# Binding a bacterial SCP orthologue domain with a helical minibinder

The target was a bacterial SCP orthologue domain-containing protein from Actinomycetes, possibly represented here by a single domain.

Target sequence: MRDAVRVLLGALADLAPGRSVEVRVPPYGAIQCVAGPRHTRGTPPNVIETDPRTWIDLATGRSSWADAVNSGRVRASGNRADLTPYLPLAGRTPTAGAAGEA

The starting binder had 94 residues: SFAGMASGEDFTEEEAREFMRENRPVFEEFERRMRALRTEEEIQAFAREFVRVIRERGGNPNLIMSLAEVAGRVIPDPRIRRNVGVYAVIYAYQ

Predicted complex (target, then binder):
Amino acid sequence: MRDAVRVLLGALADLAPGRSVEVRVPPYGAIQCVAGPRHTRGTPPNVIETDPRTWIDLATGRSSWADAVNSGRVRASGNRADLTPYLPLAGRTPTAGAAGEA
Amino acid sequence: SFAGMASGEDFTEEEAREFMRENRPVFEEFERRMRALRTEEEIQAFAREFVRVIRERGGNPNLIMSLAEVAGRVIPDPRIRRNVGVYAVIYAYQ
Repeated sequence: MRDAVRVLLGALADLAPGRSVEVRVPPYGAIQCVAGPRHTRGTPPNVIETDPRTWIDLATGRSSWADAVNSGRVRASGNRADLTPYLPLAGRTPTAGAAGEA
Repeated sequence: SFAGMASGEDFTEEEAREFMRENRPVFEEFERRMRALRTEEEIQAFAREFVRVIRERGGNPNLIMSLAEVAGRVIPDPRIRRNVGVYAVIYAYQ
């Protein structure tokens, strides 16, 4: 389960690089992600916390963001703490290989 | 019994390398296919087959993910490598 959580966190960080949102999945890891305006002094940080099973379900498309937040399995704090645009992760990272043009 | 000396990760990677050694022709072919992956459709189909074959040979989801990480090091594009991992999670945790 740890490797699955970390693979999916890495995929989110690759899809949406930035420092405006922190995603925590204890005990296995945390990342910063999502481009956005720099913090205004005195504003709360954007933090998302969830458990490993919920994170896997969100990232793989078995659960929706709205259902997970409404059920209390995701704790989202801050104005930008919404991963709906990036979930599920499958199919959102374009193949960026060095596909050769002859 | 050495659980206090290392994280479960160290045992999982060692187990993955032993599994790869015991199944060398299979993983030589997987690595060849991995190096050639380009499209999402290819990645998805590869990951499905990768998970299926390892399960047939007695692998569990933790071993599957460790094998994907270790064998996937041959993939030159880190984005393709990541996508292989994502689809491996999808199929291993169905």

The site combined helical surface (target Arg2 to Leu15, Ile56 and Thr60) with loops (target Met1, Arg62 and Leu89 to Pro94). All structures and binding effects here were computed, not measured in a laboratory. Each mutant was built from, and compared with, the best design so far, termed the incumbent. Residues belong to the binder unless assigned to the target.

## 1. S66D + D77N + Y87H + Y93W

Applied to the starting binder, S66D + D77N + Y87H + Y93W was predicted to be highly detrimental to binding. Asp66 brought negative charge near target Asp3, while Asn77, His87 and Trp93 lost hydrogen bonds to the backbone of target Gly97, Gly91 and Met1, respectively. Tryptophan preserved the packing on target Ala4 and Ile56 but lacks tyrosine's hydroxyl. The mutant was discarded.

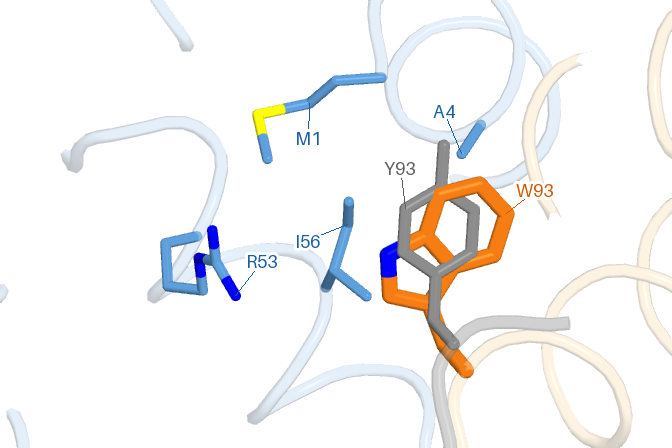
Y93W beside target Met1, Ala4 and Ile56, with the old side chain gray, the new one orange and target residues blue. The close-ups each come from a single predicted structure, whose polar contacts are dashed; a bond that most other predictions lack is treated as absent in the text.

## 2. R79V + V86I

Per the model, binding after R79V + V86I moved downward, so the incumbent stayed. In helix 4, the short Val79 only grazed target Pro94, against which arginine had packed, and Ile86 exchanged target Leu8 for Ala11 and Ala90. Glu9 also lost its salt bridge to target Arg2.

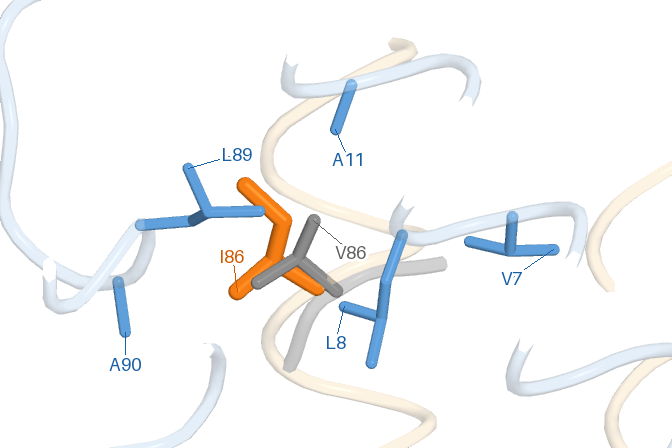
V86I with target Leu8, Ala11 and Ala90.

## 3. E9L + R82F + G85D + I90T

For E9L + R82F + G85D + I90T, predicted binding was lower, and the mutant was dropped. Leu9 gave up salt bridges to target Arg2 and Arg6. Phe82 traded the bridge to target Asp14 for wider packing that included target Leu15 and Leu89. As the binder shifted, Asp85 found no partner and the smaller Thr90 lost target Ala90. The added aromatic surface apparently could not offset these changes.

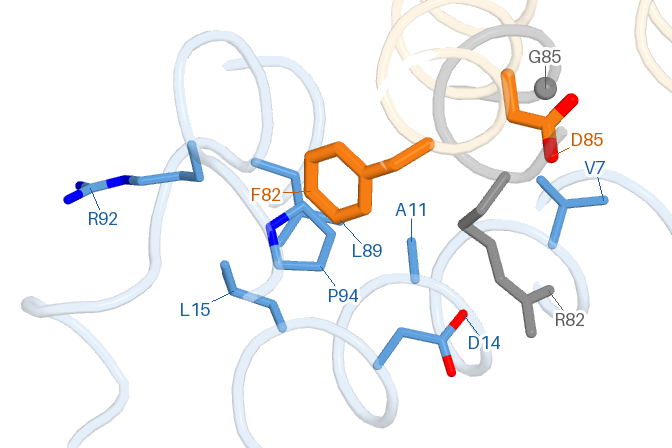
R82F + G85D near target Val7, Ala11, Asp14 and Leu15.

## 4. T12D + I80N + I90L + Y93Q

The computed verdict on T12D + I80N + I90L + Y93Q was strongly unfavorable. Gln93 retained target Ile56 but lost Ala4 and both of tyrosine's hydrogen bonds, suggesting that a flexible amide replaced the ring poorly. Leu90 kept target Thr60 but not Ala90, and neither Asp12 nor Asn80 made lasting contact. The incumbent stood.

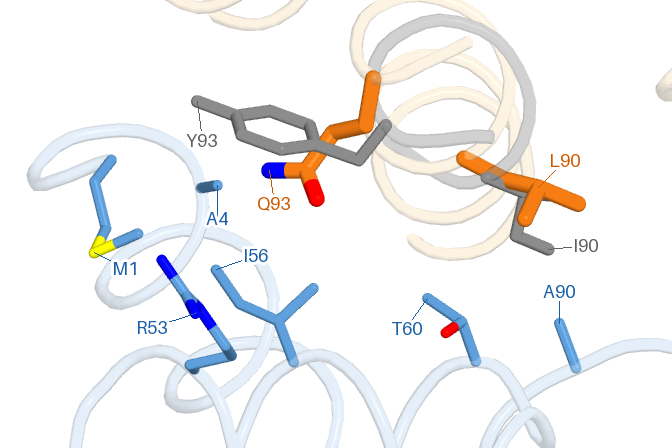
Y93Q + I90L with target Ala4, Ile56, Thr60 and Ala90.

## 5. E9A + R82T

E9A + R82T greatly weakened predicted binding and was rejected. Ala9, in helix 1, could not pair with target Arg2 or Arg6, and Thr82 reduced the salt bridge with target Asp14 to a hydrogen bond. The binder moved, and losing both charged attachments together may have been the cost.

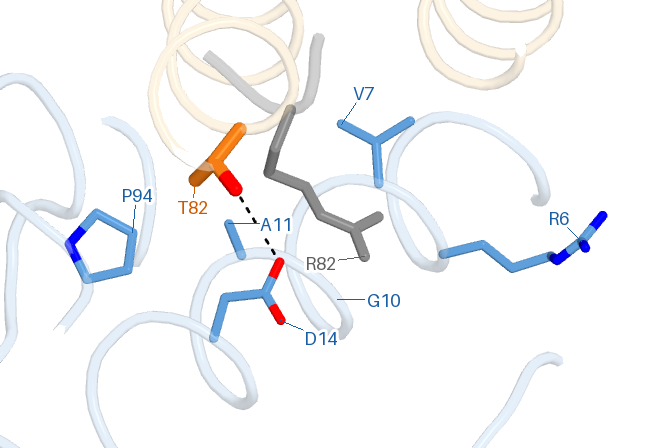
R82T near target Gly10, Ala11 and Asp14.

## 6. R38Q + D77V + V86L + I90W

Grafting R38Q + D77V + V86L + I90W onto the incumbent sharply loosened its modelled grip. Leu86 moved from target Leu8 to Ala11, Leu89 and Ala90, while Trp90, despite its bulk, packed only against target Thr60. Val77 lost the hydrogen bond to target Gly97, and loop position 38 remained out of contact. None was retained.

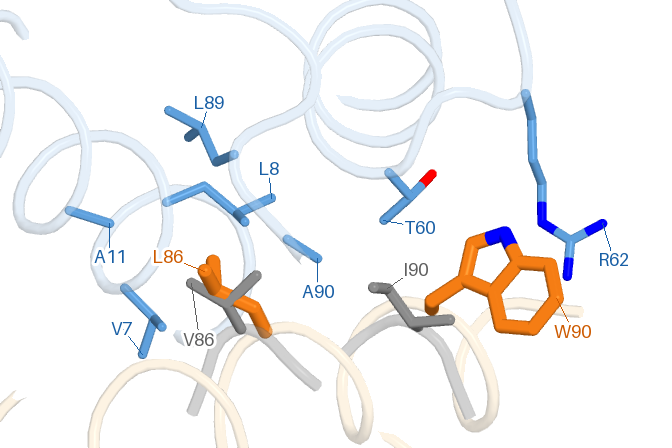
V86L + I90W with target Ala11, Thr60, Leu89 and Ala90.

## 7. N62W + R82W

N62W + R82W was predicted to be very harmful to binding and was set aside. Trp62 lost asparagine's hydrogen bond to the target Met1 backbone. Trp82 packed broadly and hydrogen-bonded to target Ala11, but could not form the salt bridge with target Asp14. Accommodating two large rings may have caused the accompanying shift, which separated Val86 from target Leu8.

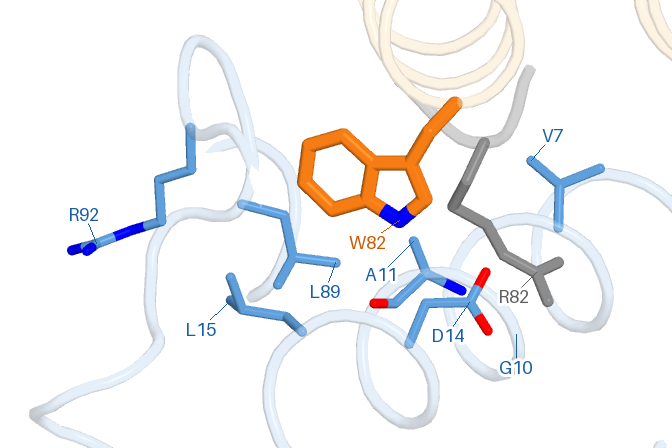
R82W with target Ala11, Asp14, Leu89 and Arg92.

## 8. E9D + E40D + R79F + V89I

Modelled binding after E9D + E40D + R79F + V89I fell far below the incumbent's, which remained in place. Both acids kept their charge but probably lacked reach: Asp9 lost target Arg2 and Arg6, and Asp40 lost the hydrogen bond to target Gly91. Phe79 still packed against target Pro94, and Ile89 added target Val7, but the displaced binder lost Met65's contact with target Ala4.

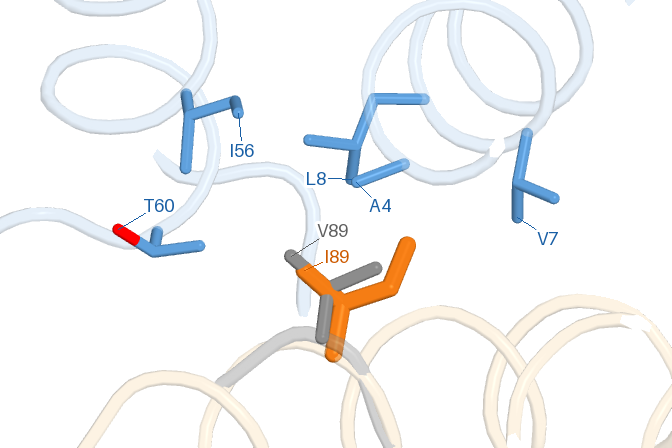
V89I with target Ala4, Val7 and Leu8.

## 9. Y87K + Q94M

For Y87K + Q94M, expected binding was much lower, and neither substitution was kept. Lys87 lost tyrosine's packing on target Ala90 and its hydrogen bond to target Gly91. Because the terminal Gln94 had only brushed target Arg62, removal of the ring seemed the likelier cause.

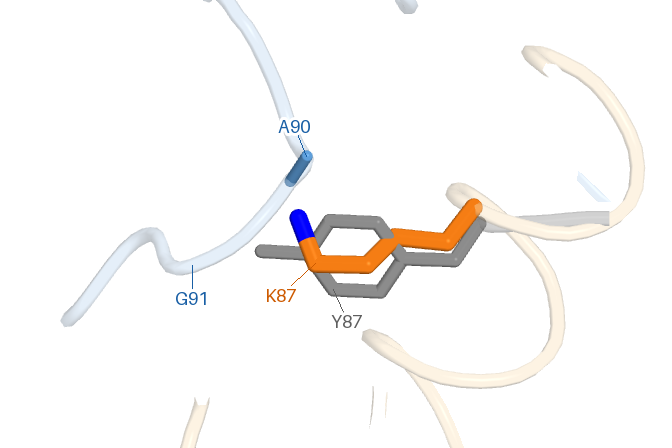
Y87K beside target Ala90 and Gly91.

## 10. M65K + R79N + N83Q + V86I

For M65K + R79N + N83Q + V86I, the computed verdict was favorable, and the mutant became the incumbent. Gln83, one methylene longer than asparagine, hydrogen-bonded to the backbone of target Gly91 and Arg92, while Ile86 packed against target Ala11, Leu89 and Ala90. Lys65 moved from target Ala4 to Asp3, and Asn79 only skimmed target Pro94.

In the shifted pose, Arg82 gained target Leu15 and a hydrogen bond to target Arg92. Closer engagement of this loop plausibly outweighed the lost bonds from Glu9 to target Arg2 and from Asn62 to target Met1. V86I had also appeared in the weaker mutant 2, so it could not be credited alone.

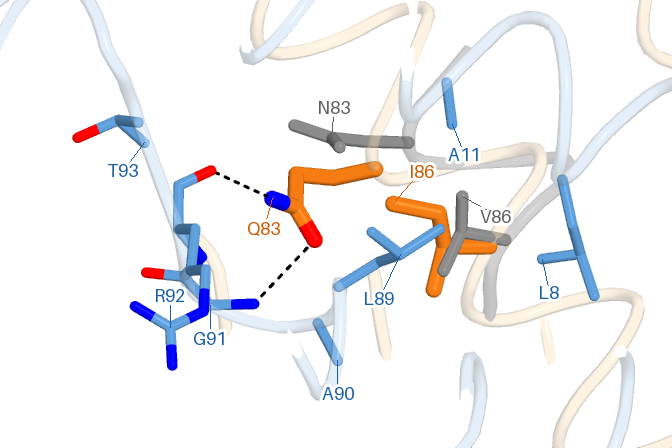
V86I + N83Q with target Ala11, Leu89, Ala90, Gly91 and Arg92.

## 11. D10L + I86M

D10L + I86M severely weakened predicted binding and was rejected. No reliable bound arrangement emerged, so the new contacts could not be assessed. Asp10 had been marginal, whereas Ile86 had packed against target Ala11, Leu89 and Ala90, a patch that flexible methionine may have suited less well.

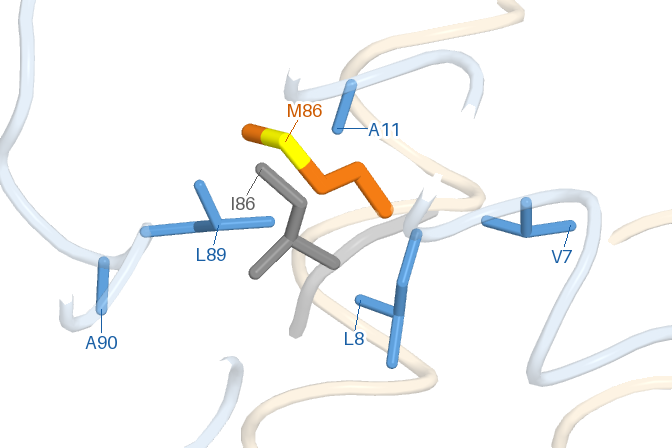
I86M near target Ala11, Leu89 and Ala90.

## 12. R82K + Y87G + Y93E + Q94R

Introducing R82K + Y87G + Y93E + Q94R greatly loosened the modelled grip, and the incumbent was retained. Again the binder could not be placed with confidence. Removing the rings that covered target Ala90 (Tyr87) and target Met1, Ala4 and Ile56 (Tyr93) was a plausible cause, though inseparable from the other two changes.

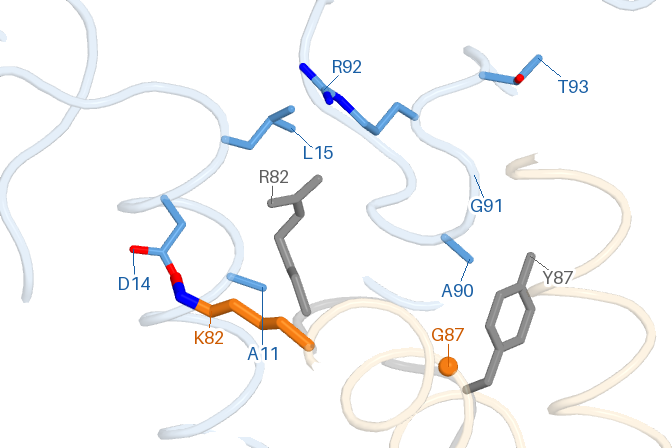
R82K + Y87G near target Ala11, Asp14, Leu15 and Ala90.

## 13. N62R + N79H + R82V + Q83H

N62R + N79H + R82V + Q83H was predicted to be detrimental to binding and was not adopted. Arg62 formed a salt bridge with target Asp3 but lay near target Arg2, while Lys65 approached target Arg6. Val82 kept arginine's packing without its hydrogen bond, and both histidines bonded to the target loop at Gly91 and Arg92. With that loop still engaged, charge repulsion offered one possible explanation.

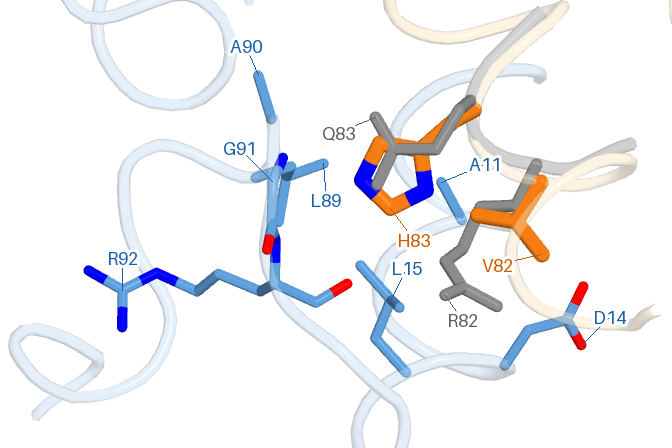
R82V + Q83H with target Ala11, Asp14, Leu15, Gly91 and Arg92.

## 14. S66A + A68T

Per the model, binding after S66A + A68T moved upward, and both helix 3 substitutions were carried forward. Position 66 stayed out of contact, position 68 still only grazed target Val7, and Arg82 lost its hydrogen bond to target Arg92. The contacts did not explain the gain.

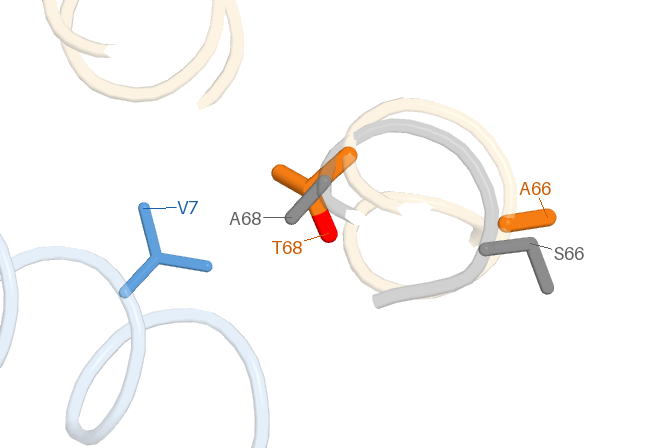
A68T + S66A near target Val7.

## 15. G4S + A16V + F50A + P61S

For G4S + A16V + F50A + P61S, predicted binding was higher, making this the incumbent. None of these positions contacted the target steadily, before or after. Val89 gained packing against target Val7, and Asp10 no longer lay near the like-charged target Asp3, suggesting an indirect adjustment of fit.

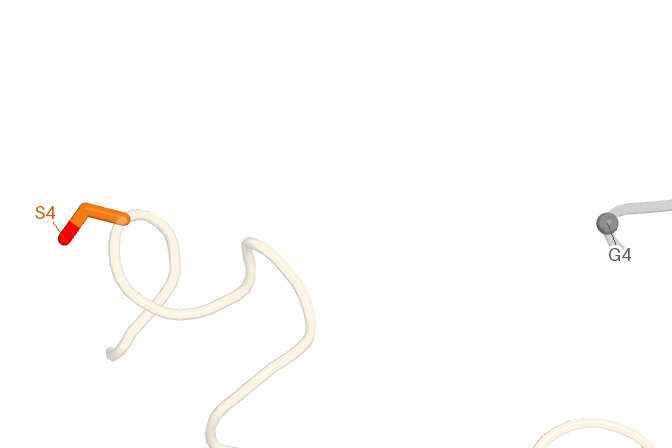
G4S, with the old binder overlaid on the new pose and no target residue near enough to draw.

## 16. E40R + R82G + Q83N + I90K

The computed verdict on E40R + R82G + Q83N + I90K was neutral, so the incumbent stayed. Gly82 gave up target Ala11 and Leu15, while Lys90 preserved packing on target Thr60. The binder shifted, with Arg40 hydrogen-bonding to target Thr93 instead of Gly91, and Asn83 to target Thr93 and Pro94. These loop contacts may have compensated for the missing Arg82.

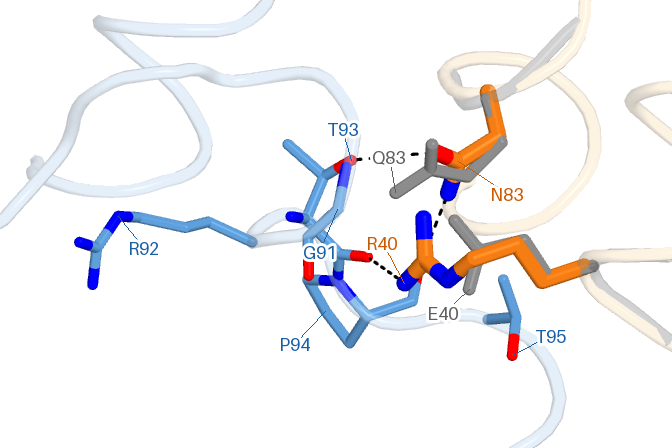
E40R + Q83N along target Gly91 to Thr95, with the old binder overlaid on the new pose.

## What the target wanted from a binder

The best design was mutant 15, which also carried the substitutions of mutants 10 and 14. It had a confidently modelled interface and was predicted to bind far better than the starting binder.

Final sequence: SFASMASGEDFTEEEVREFMRENRPVFEEFERRMRALRTEEEIQAFAREAVRVIRERGGNSNLIKALTEVAGRVIPDPNIRRQVGIYAVIYAYQ

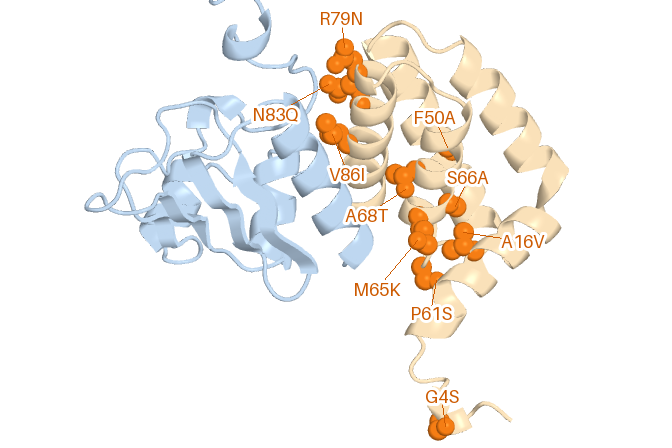
The final complex, with the target pale blue, the binder pale orange and side chains differing from the start as orange spheres.

The predictions favored a largely nonpolar face on helix 4. Medium-sized aliphatic side chains placed Ile86 on target Ala11, Leu89 and Ala90, Val89 on target Ala4, Val7 and Leu8, and Ile90 on target Thr60. Tyr87 covered target Ala90, and Tyr93 covered target Met1, Ala4 and Ile56. Every mutant replacing either tyrosine fared far worse, although always with other substitutions present.

Around this core, the predictions favored polar side chains able to reach the target's loop backbone, as Glu40 did at target Gly91. Arg82 ultimately packed against target Ala11 and Leu15, and neither its salt bridge nor Glu9's persisted. Its replacement was tolerated only once, alongside new loop contacts.

The predictions argued against removing the tyrosines, shortening Glu40 or adding large rings at positions 62, 82 and 90. Added like charge near target Arg2, Asp3 or Arg6 also warranted caution, although the final design tolerated Lys65 near target Arg2. Because no substitution was tested alone, these preferences remained inferences.